The target is a bacterial ABM domain-containing protein: MATAVVVQYRTRPGAAEENQRSIERVFGELAELHPEGLRYTALRMPDGVGFVHVAIVEGETALTDLPAFREFQAGAADRMAEPPVVTRAAVIGAYHP

The starting antibody Fv, numbered sequentially along each chain, is: VH: QVQLQQSGPRLVRPSQTLSLTCAISGDSVSSSDYEWSWIRQSPSRGLEWLGRTFYVFGWVNDYAVSVKSRITVNPDTSRNQFTLQLNSVTPEDTALYYCARARAFSLSPYFDYWGQGTLVTVSS VL: QSALTQPASVSGSPGQSITISCTGTSSDVGGVGGATWYQQHPDKAPKVLLYYASKRASGVSSRFSGSKSGNTASLTISGLQAEDQADYHCSSETSSNGYVFGGGTKLTVL

Modelled complex:
Amino acid sequence: MATAVVVQYRTRPGAAEENQRSIERVFGELAELHPEGLRYTALRMPDGVGFVHVAIVEGETALTDLPAFREFQAGAADRMAEPPVVTRAAVIGAYHP
Amino acid sequence: QVQLQQSGPRLVRPSQTLSLTCAISGDSVSSSDYEWSWIRQSPSRGLEWLGRTFYVFGWVNDYAVSVKSRITVNPDTSRNQFTLQLNSVTPEDTALYYCARARAFSLSPYFDYWGQGTLVTVSS
Amino acid sequence: QSALTQPASVSGSPGQSITISCTGTSSDVGGVGGATWYQQHPDKAPKVLLYYASKRASGVSSRFSGSKSGNTASLTISGLQAEDQADYHCSSETSSNGYVFGGGTKLTVL
């Protein structure tokens, strides 16, 4: 059974745009590399400062080896208003065309 | 190979702070793949998980309800180790203390590497 | 005070099968991740046997098997051998992002 990791957090006021740009660079690299065994979605919540990341990792994904991901991680803690909430969940269904 | 090496005092007086260190070799305390826990064992309560630290977009800690008001688990990336601090100890905290690793983000995690154990006695 | 209930002791003769139970709640053993089982010989740290209620860890003999029904997990040791004499612990992750252990079961091989 596959496991999803759900990370929820809020940025400080004024840090949300930088946070989004950093995430967009990660997804740009992922679009070029197409790593196997990773399904990854990042969401910006309606309040403009909330973010939700959902990742399903089934293979040996090297997210931490991606320059953009390391850059995102290096800045993320400083942009957050509070520590993230991390939840592990069973995948009961996923659809990708 | 991953090894966890514990250090710290074996005798602590009531009301003082118990401090233990777990040094990691063959792995990184800041790896997002793993979480780092303290577990203790006593004849009266058996194995008891105390708390963990792990890194995801920053450091996250989870603590057992029974000790949440007294415990801190801290990573130290410069020395590649993590520590336990348990405040206001009583003789009920006398136990064999272990540090241990588990894979992060599993619905059925298990502790695959353990330190050698440190028997801590709390008494006058 | 143990969140998970195990019998204090069990015994069996060489060649027999024995089963150790571990009862929790819907918030731990009854959850999606189920239970994990550890073997502990004297003066040694616990060693994982099974996780996800029934999956054997690497290098663990097929004589060790597990199952779960509702909030109760079971460890079965078949073909009992002298070296199986040890303490056995179950554990589970909880819905509040922690871990709980059973009180432990001492297995004696007679």

All structures and outcomes here come from comparing computer-predicted interfaces, and none is measured.

What happens when VH F57S and VH F105V are made together? VH Phe57 nestles among target Val7, Tyr9, His53, Phe69, Phe72 and Met80, while VH Phe105 rests on target Val5 and Val86. The mutant scores far below the starting design, which remains the parent sequence. The model cannot place it reliably, probably because the smaller side chains leave hydrophobic surface uncovered.

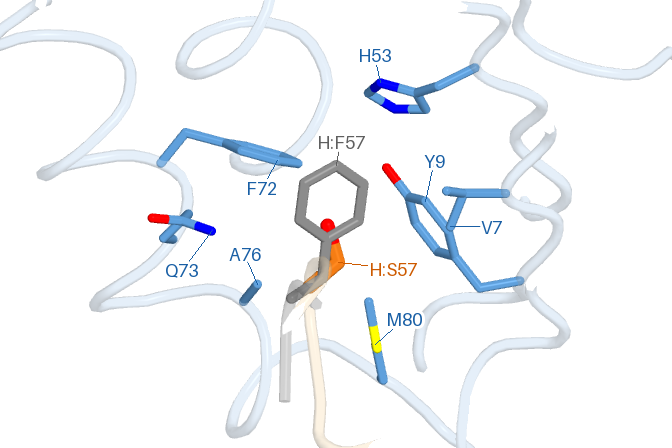
VH F57S is shown near target Val7, Tyr9 and Phe72, with the old side chain gray, the new one orange and target residues blue. The close-ups each come from a single predicted structure, whose polar contacts are dashed; some don't hold up in repeat predictions, and the text doesn't count them.

What if VH F57S is paired with VH F105N, making both of those aromatic positions polar? Predicted binding is again greatly reduced, and no dependable pose emerges. At least one ring seems important, though these paired substitutions cannot say which.

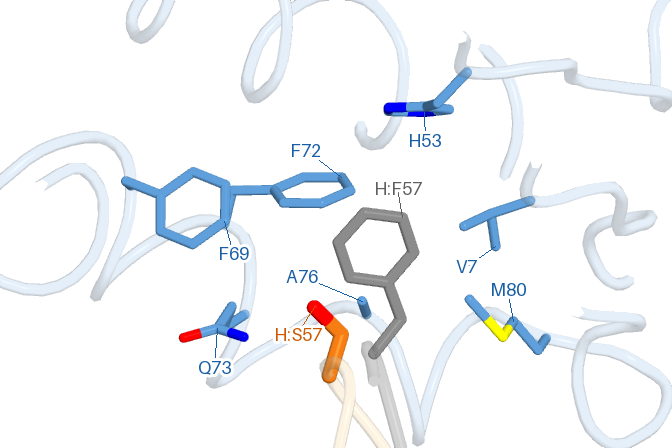
VH F57S is laid onto the parent's pose, near target Val7, Phe69 and Phe72.

How does the interface respond to VH F105Y with VH L107F? In CDR-H3, VH Phe105 touches target Val5 and Val86, and VH Leu107 lies against target Thr3, Arg88, Ala89 and Ala90. The mutant scores about level with the parent sequence and is set aside. VH Tyr105 keeps the Val5 contact, while VH Phe107 meets target Met1, Ala2 and Thr3, apparently trading one patch for a comparable one.

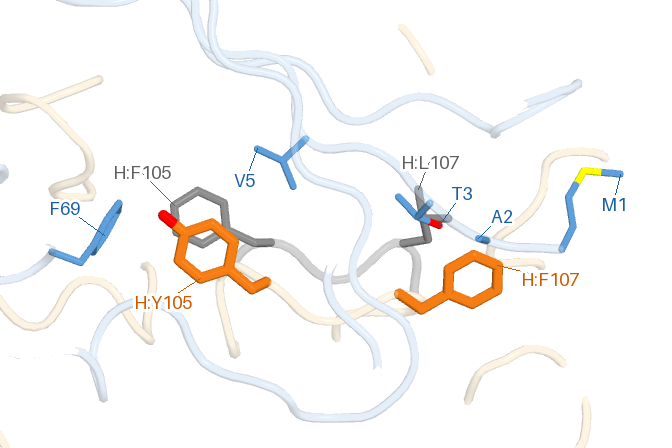
VH L107F and F105Y appear near target Met1, Thr3 and Val5, with the old binder laid onto the new pose.

What comes of combining VH V56I with VH L107E? VH Val56 sits on target Val7 and Val86, and VH Leu107 spans target Thr3 and the strand around Arg88. The modelled interface improves greatly, and this mutant becomes the parent sequence. VH Ile56 stays on Val86, and VH Glu107 forms a backbone hydrogen bond with Thr3. Elsewhere, VH Phe57 gains a backbone hydrogen bond with target Gln73, and VH Arg103 a salt bridge with target Glu60. The loops may be settling more favorably, but neither substitution can take the credit alone.

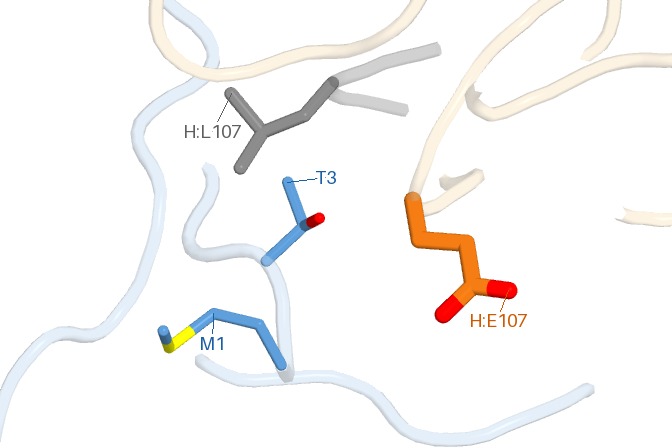
VH L107E appears beside target Met1 and Thr3, with the old binder laid onto the new pose.

Where do VH F57L and VL N97Q lead? VH Phe57 occupies the target's aromatic pocket, whereas VL Asn97 only grazes target Val86 and Thr87. This mutant underperforms in silico. VL Gln97 is just as peripheral, but VH Leu57 loses target Val7, His53 and Phe69 while picking up Ala76 and Met80. Leucine probably fills the pocket less completely than a flat ring does.

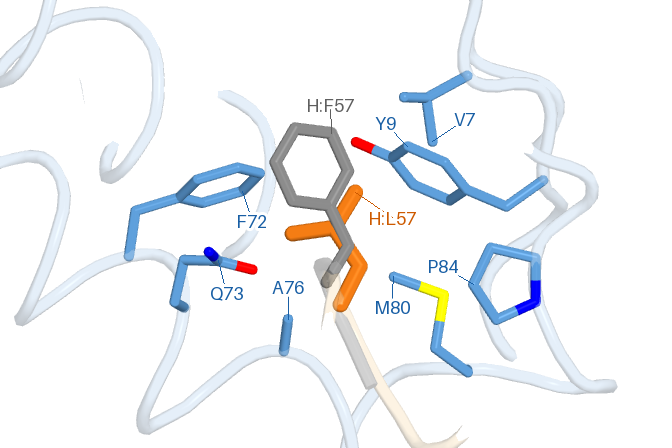
VH F57L is shown among target Val7, Tyr9, Phe72, Ala76 and Met80.

What is the effect of VH S32A with VH P109G? VH Ser32 hydrogen-bonds to target Gln73, and VH Pro109 leans on target Arg88. Predicted binding is essentially unchanged, so the parent sequence stays. Both contacts fade, and a new hydrogen bond from VH Tyr110 to target Glu60 may compensate.

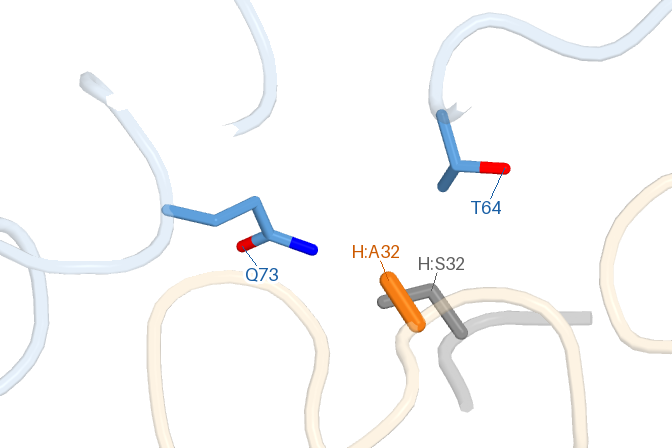
VH S32A is shown beside target Thr64 and Gln73.

How does a mutant with VH G58V, VH P109A and VL V32L fare? VH Gly58 skims target Ala77, VH Pro109 contacts target Arg88, and VL Val32 covers target Ala89 and Ala90. By the model, it is much less likely to bind. VH Val58 now presses on target Ala76, Ala77, Met80 and Pro84, while the other substituted positions lose contact area. Neighboring VH Tyr55 also loses its hydrogen bond to target Gln73, so bulk in place of glycine may disturb CDR-H2.

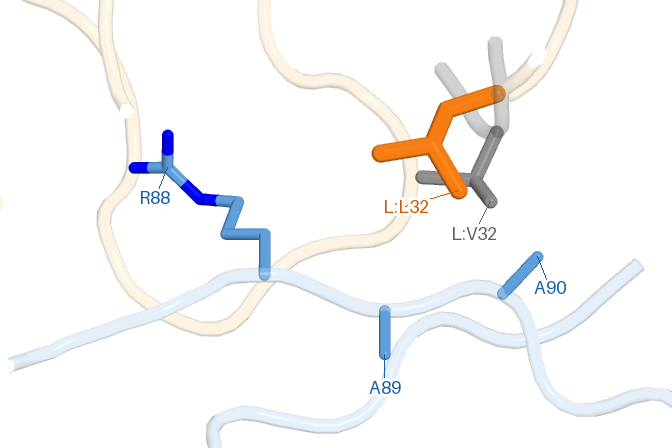
VL V32L is shown with target Arg88, Ala89 and Ala90.

What about VH D33N, I56T and R103E? VH Asp33 brushes target Thr64, VH Ile56 sits on target Val86, and VH Arg103 pairs with target Glu60. The modelled interface deteriorates sharply. VH Asn33 remains marginal, VH Thr56 keeps Val86 and adds a backbone hydrogen bond with target Gln73, and VH Glu103 finds no steady partner. Reversing the charge near Glu60 could be costly, as could putting a polar group on a hydrophobic strand.

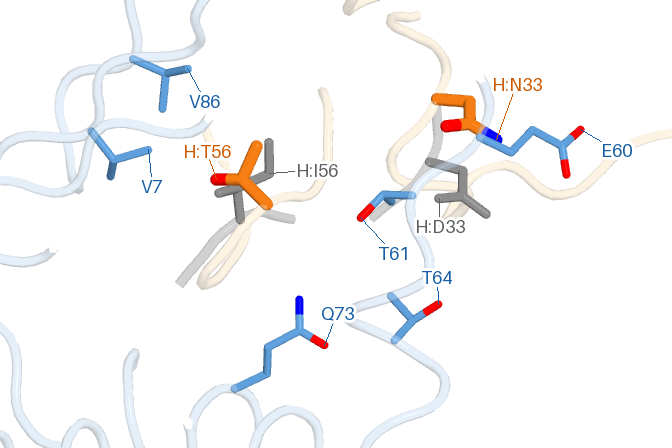
VH I56T and D33N are shown with target Val7, Thr61, Thr64, Gln73 and Val86.

What does VH A104I do alone? VH Ala104 makes a backbone hydrogen bond with target Arg88. The mutant outperforms the parent sequence in silico and replaces it. VH Ile104 keeps that bond, and adjacent VH Phe105 now reaches target Val57. Since isoleucine adds no contact of its own, its branched side chain may help by shaping CDR-H3.

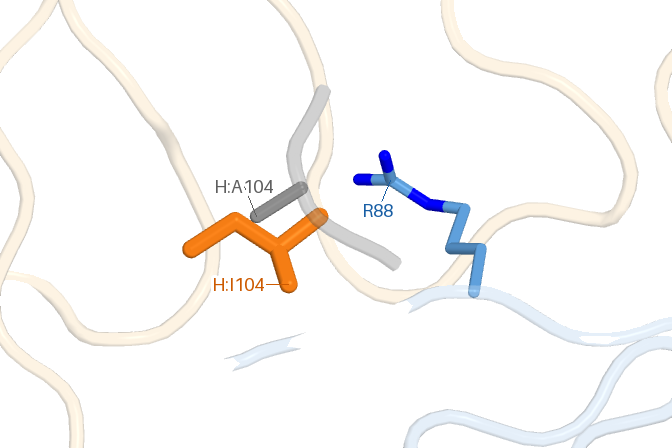
VH A104I is shown next to target Arg88.

What follows when VH S32A and P109G are joined by VH Y55L? VH Ser32 hydrogen-bonds to target Gln73, VH Tyr55 lies against that residue and bonds to its backbone, and VH Pro109 touches target Arg88. The mutant scores above the parent sequence, and all three substitutions are carried forward. VH Ala32 tucks against target Thr64 and Gln73, and VH Leu55 makes a backbone hydrogen bond with Gln73. VH Phe57 gains a main-chain hydrogen bond with target Ala77, VH Phe105 reaches Thr64, and VH Ser106 bonds to Arg88. Smaller residues may allow a closer fit. The earlier neutral pair hints at a role for Y55L, but the parent sequence has changed since then.

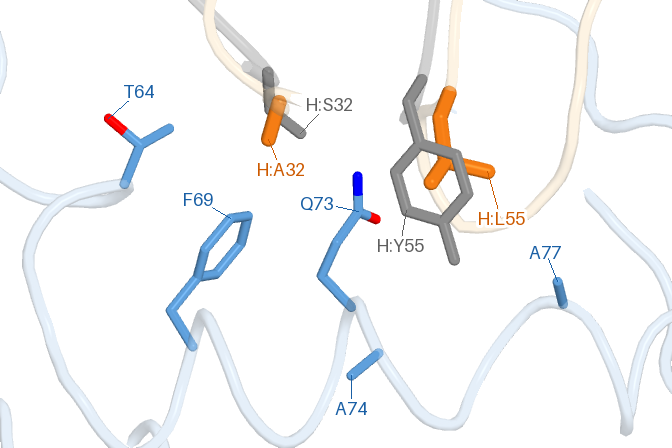
VH S32A and Y55L are shown near target Thr64, Gln73 and Ala77.

How does VL N97Q behave by itself? VL Asn97 lies at the fringe of target Val85, Val86 and Thr87. Predicted binding holds about steady, and the substitution is not kept. VL Gln97 hardly engages the strand either, which suggests that VH F57L caused the loss when the two were combined.

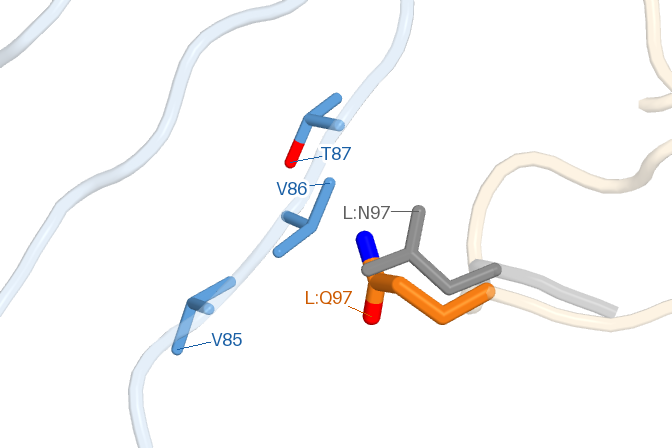
VL N97Q is shown alongside target Val85, Val86 and Thr87.

What results from VH I56S with VH G109Q? VH Ile56 now covers target Val7 and Val86, while VH Gly109 scarcely reaches target Arg88. The mutant underperforms by a wide margin in silico. VH Gln109 lies along Arg88 and hydrogen-bonds to it, but VH Ser56 makes only glancing contacts, and VH Leu55 and Phe57 lose their backbone bonds with target Gln73. As with threonine, the result is consistent with VH position 56 needing hydrophobic bulk.

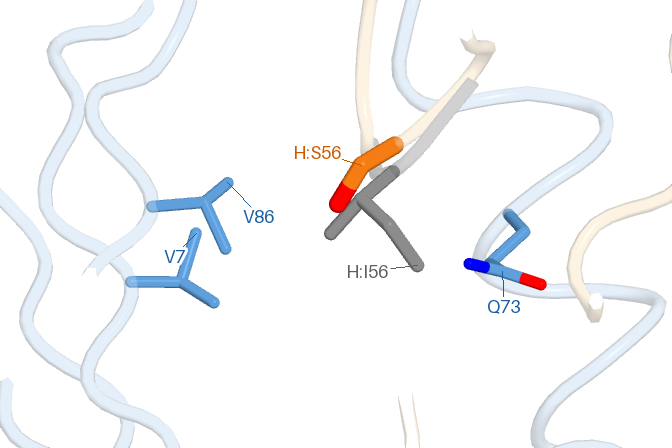
VH I56S is shown with target Val7, Gln73 and Val86.

How do VH R103K, VH E107Y and VL Y52W play out? VH Arg103 has a backbone hydrogen bond with target Arg88, VH Glu107 bonds with target Thr3 and the backbone of Gly59, and VL Tyr52 bonds to the backbone of target Met1. Predicted binding is strongly reduced. VH Tyr107 rests on Thr3 and Arg88, while VH Lys103 and VL Trp52 barely reach the target. Losing the hydrogen bonds at these positions is a plausible cause.

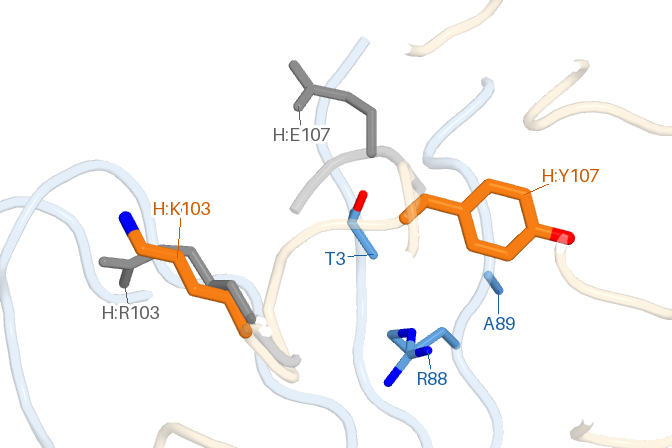
VH E107Y and R103K appear near target Thr3, Arg88 and Ala89, with the old binder laid onto the new pose.

And what of VH E107R with VL Y52L, replacing the same partners of target Thr3, Gly59 and Met1? This mutant scores far below the parent sequence. VH Arg107 keeps the backbone bond with Thr3 but loses Gly59, and VL Leu52 has no lasting contact. Arginine probably cannot stand in for glutamate as a hydrogen-bond acceptor, and leucine lacks tyrosine's hydroxyl, so either could be responsible.

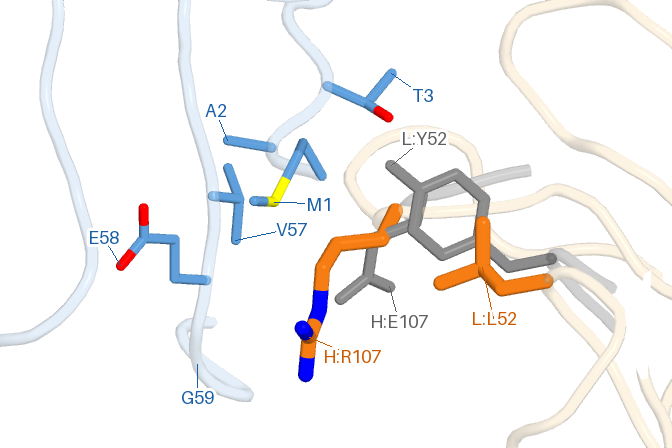
VH E107R and VL Y52L are shown near target Met1, Thr3 and Gly59.

What happens with VH D33I and VH F54W? VH Asp33 touches and hydrogen-bonds to target Thr64, and VH Phe54 rests on target Val86. The modelled interface deteriorates severely. The binder shifts, with VH Ile33 against target Glu60 and VH Trp54 still on Val86, and CDR-H2 loses backbone bonds with target Gln73. The missing polar anchor or the larger ring may drive the movement.

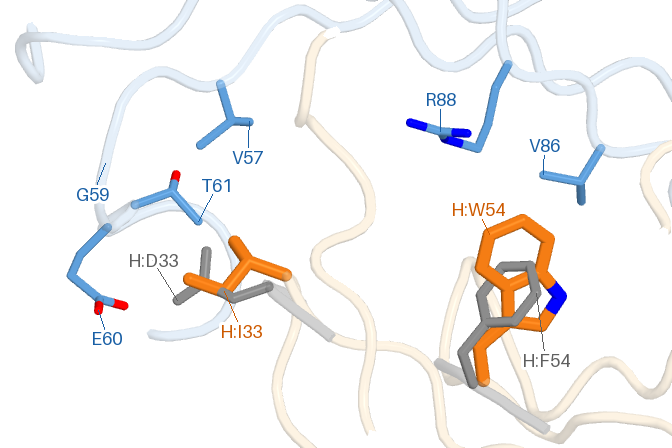
VH D33I and F54W appear near target Glu60, Thr61 and Val86, with the old binder laid onto the new pose.

The best design overall carries VH S32A, Y55L, V56I, A104I, L107E and P109G. It scores far above the start, and its interface is confidently predicted. Its sequence is: VH: QVQLQQSGPRLVRPSQTLSLTCAISGDSVSSADYEWSWIRQSPSRGLEWLGRTFLIFGWVNDYAVSVKSRITVNPDTSRNQFTLQLNSVTPEDTALYYCARARIFSESGYFDYWGQGTLVTVSS VL: QSALTQPASVSGSPGQSITISCTGTSSDVGGVGGATWYQQHPDKAPKVLLYYASKRASGVSSRFSGSKSGNTASLTISGLQAEDQADYHCSSETSSNGYVFGGGTKLTVL

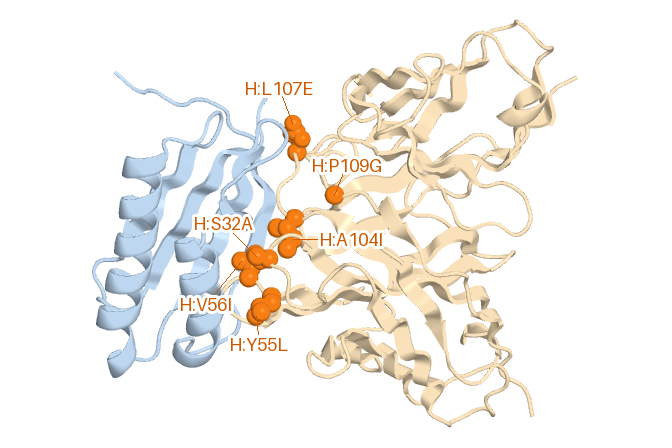
The final complex is shown with the target pale blue, the binder pale orange and side chains that differ from the start as orange spheres.

Against this target, the predictions favor a hydrophobic center. Phenylalanine at VH 57 fills the pocket formed by target Val7, Tyr9, His53, Phe69 and Phe72. Beside it, VH Ile56 and Phe54 cover target Val86, and an aromatic residue at VH 105 covers target Val5, with isoleucine preferred to alanine at VH 104.

Around that center, they favor hydrogen bonds: the CDR-H2 backbone with target Gln73 and Ala77, VH Asp33 with target Thr64, VH Glu107 with target Thr3 and Gly59, and VL Tyr52 with target Met1. Target Arg88 is held by CDR-H3 hydrogen bonds and a salt bridge from VL Glu93. VH Ala32, Leu55 and Gly109 are favored as a set, while VL 97 accepts either asparagine or glutamine.

The predictions argue against removing the ring at VH 57, placing small polar residues at VH 56, adding bulk at VH 54 or 58, and reversing the charge of VH Arg103 or Glu107, although these cautions rest on mutants with several substitutions at once.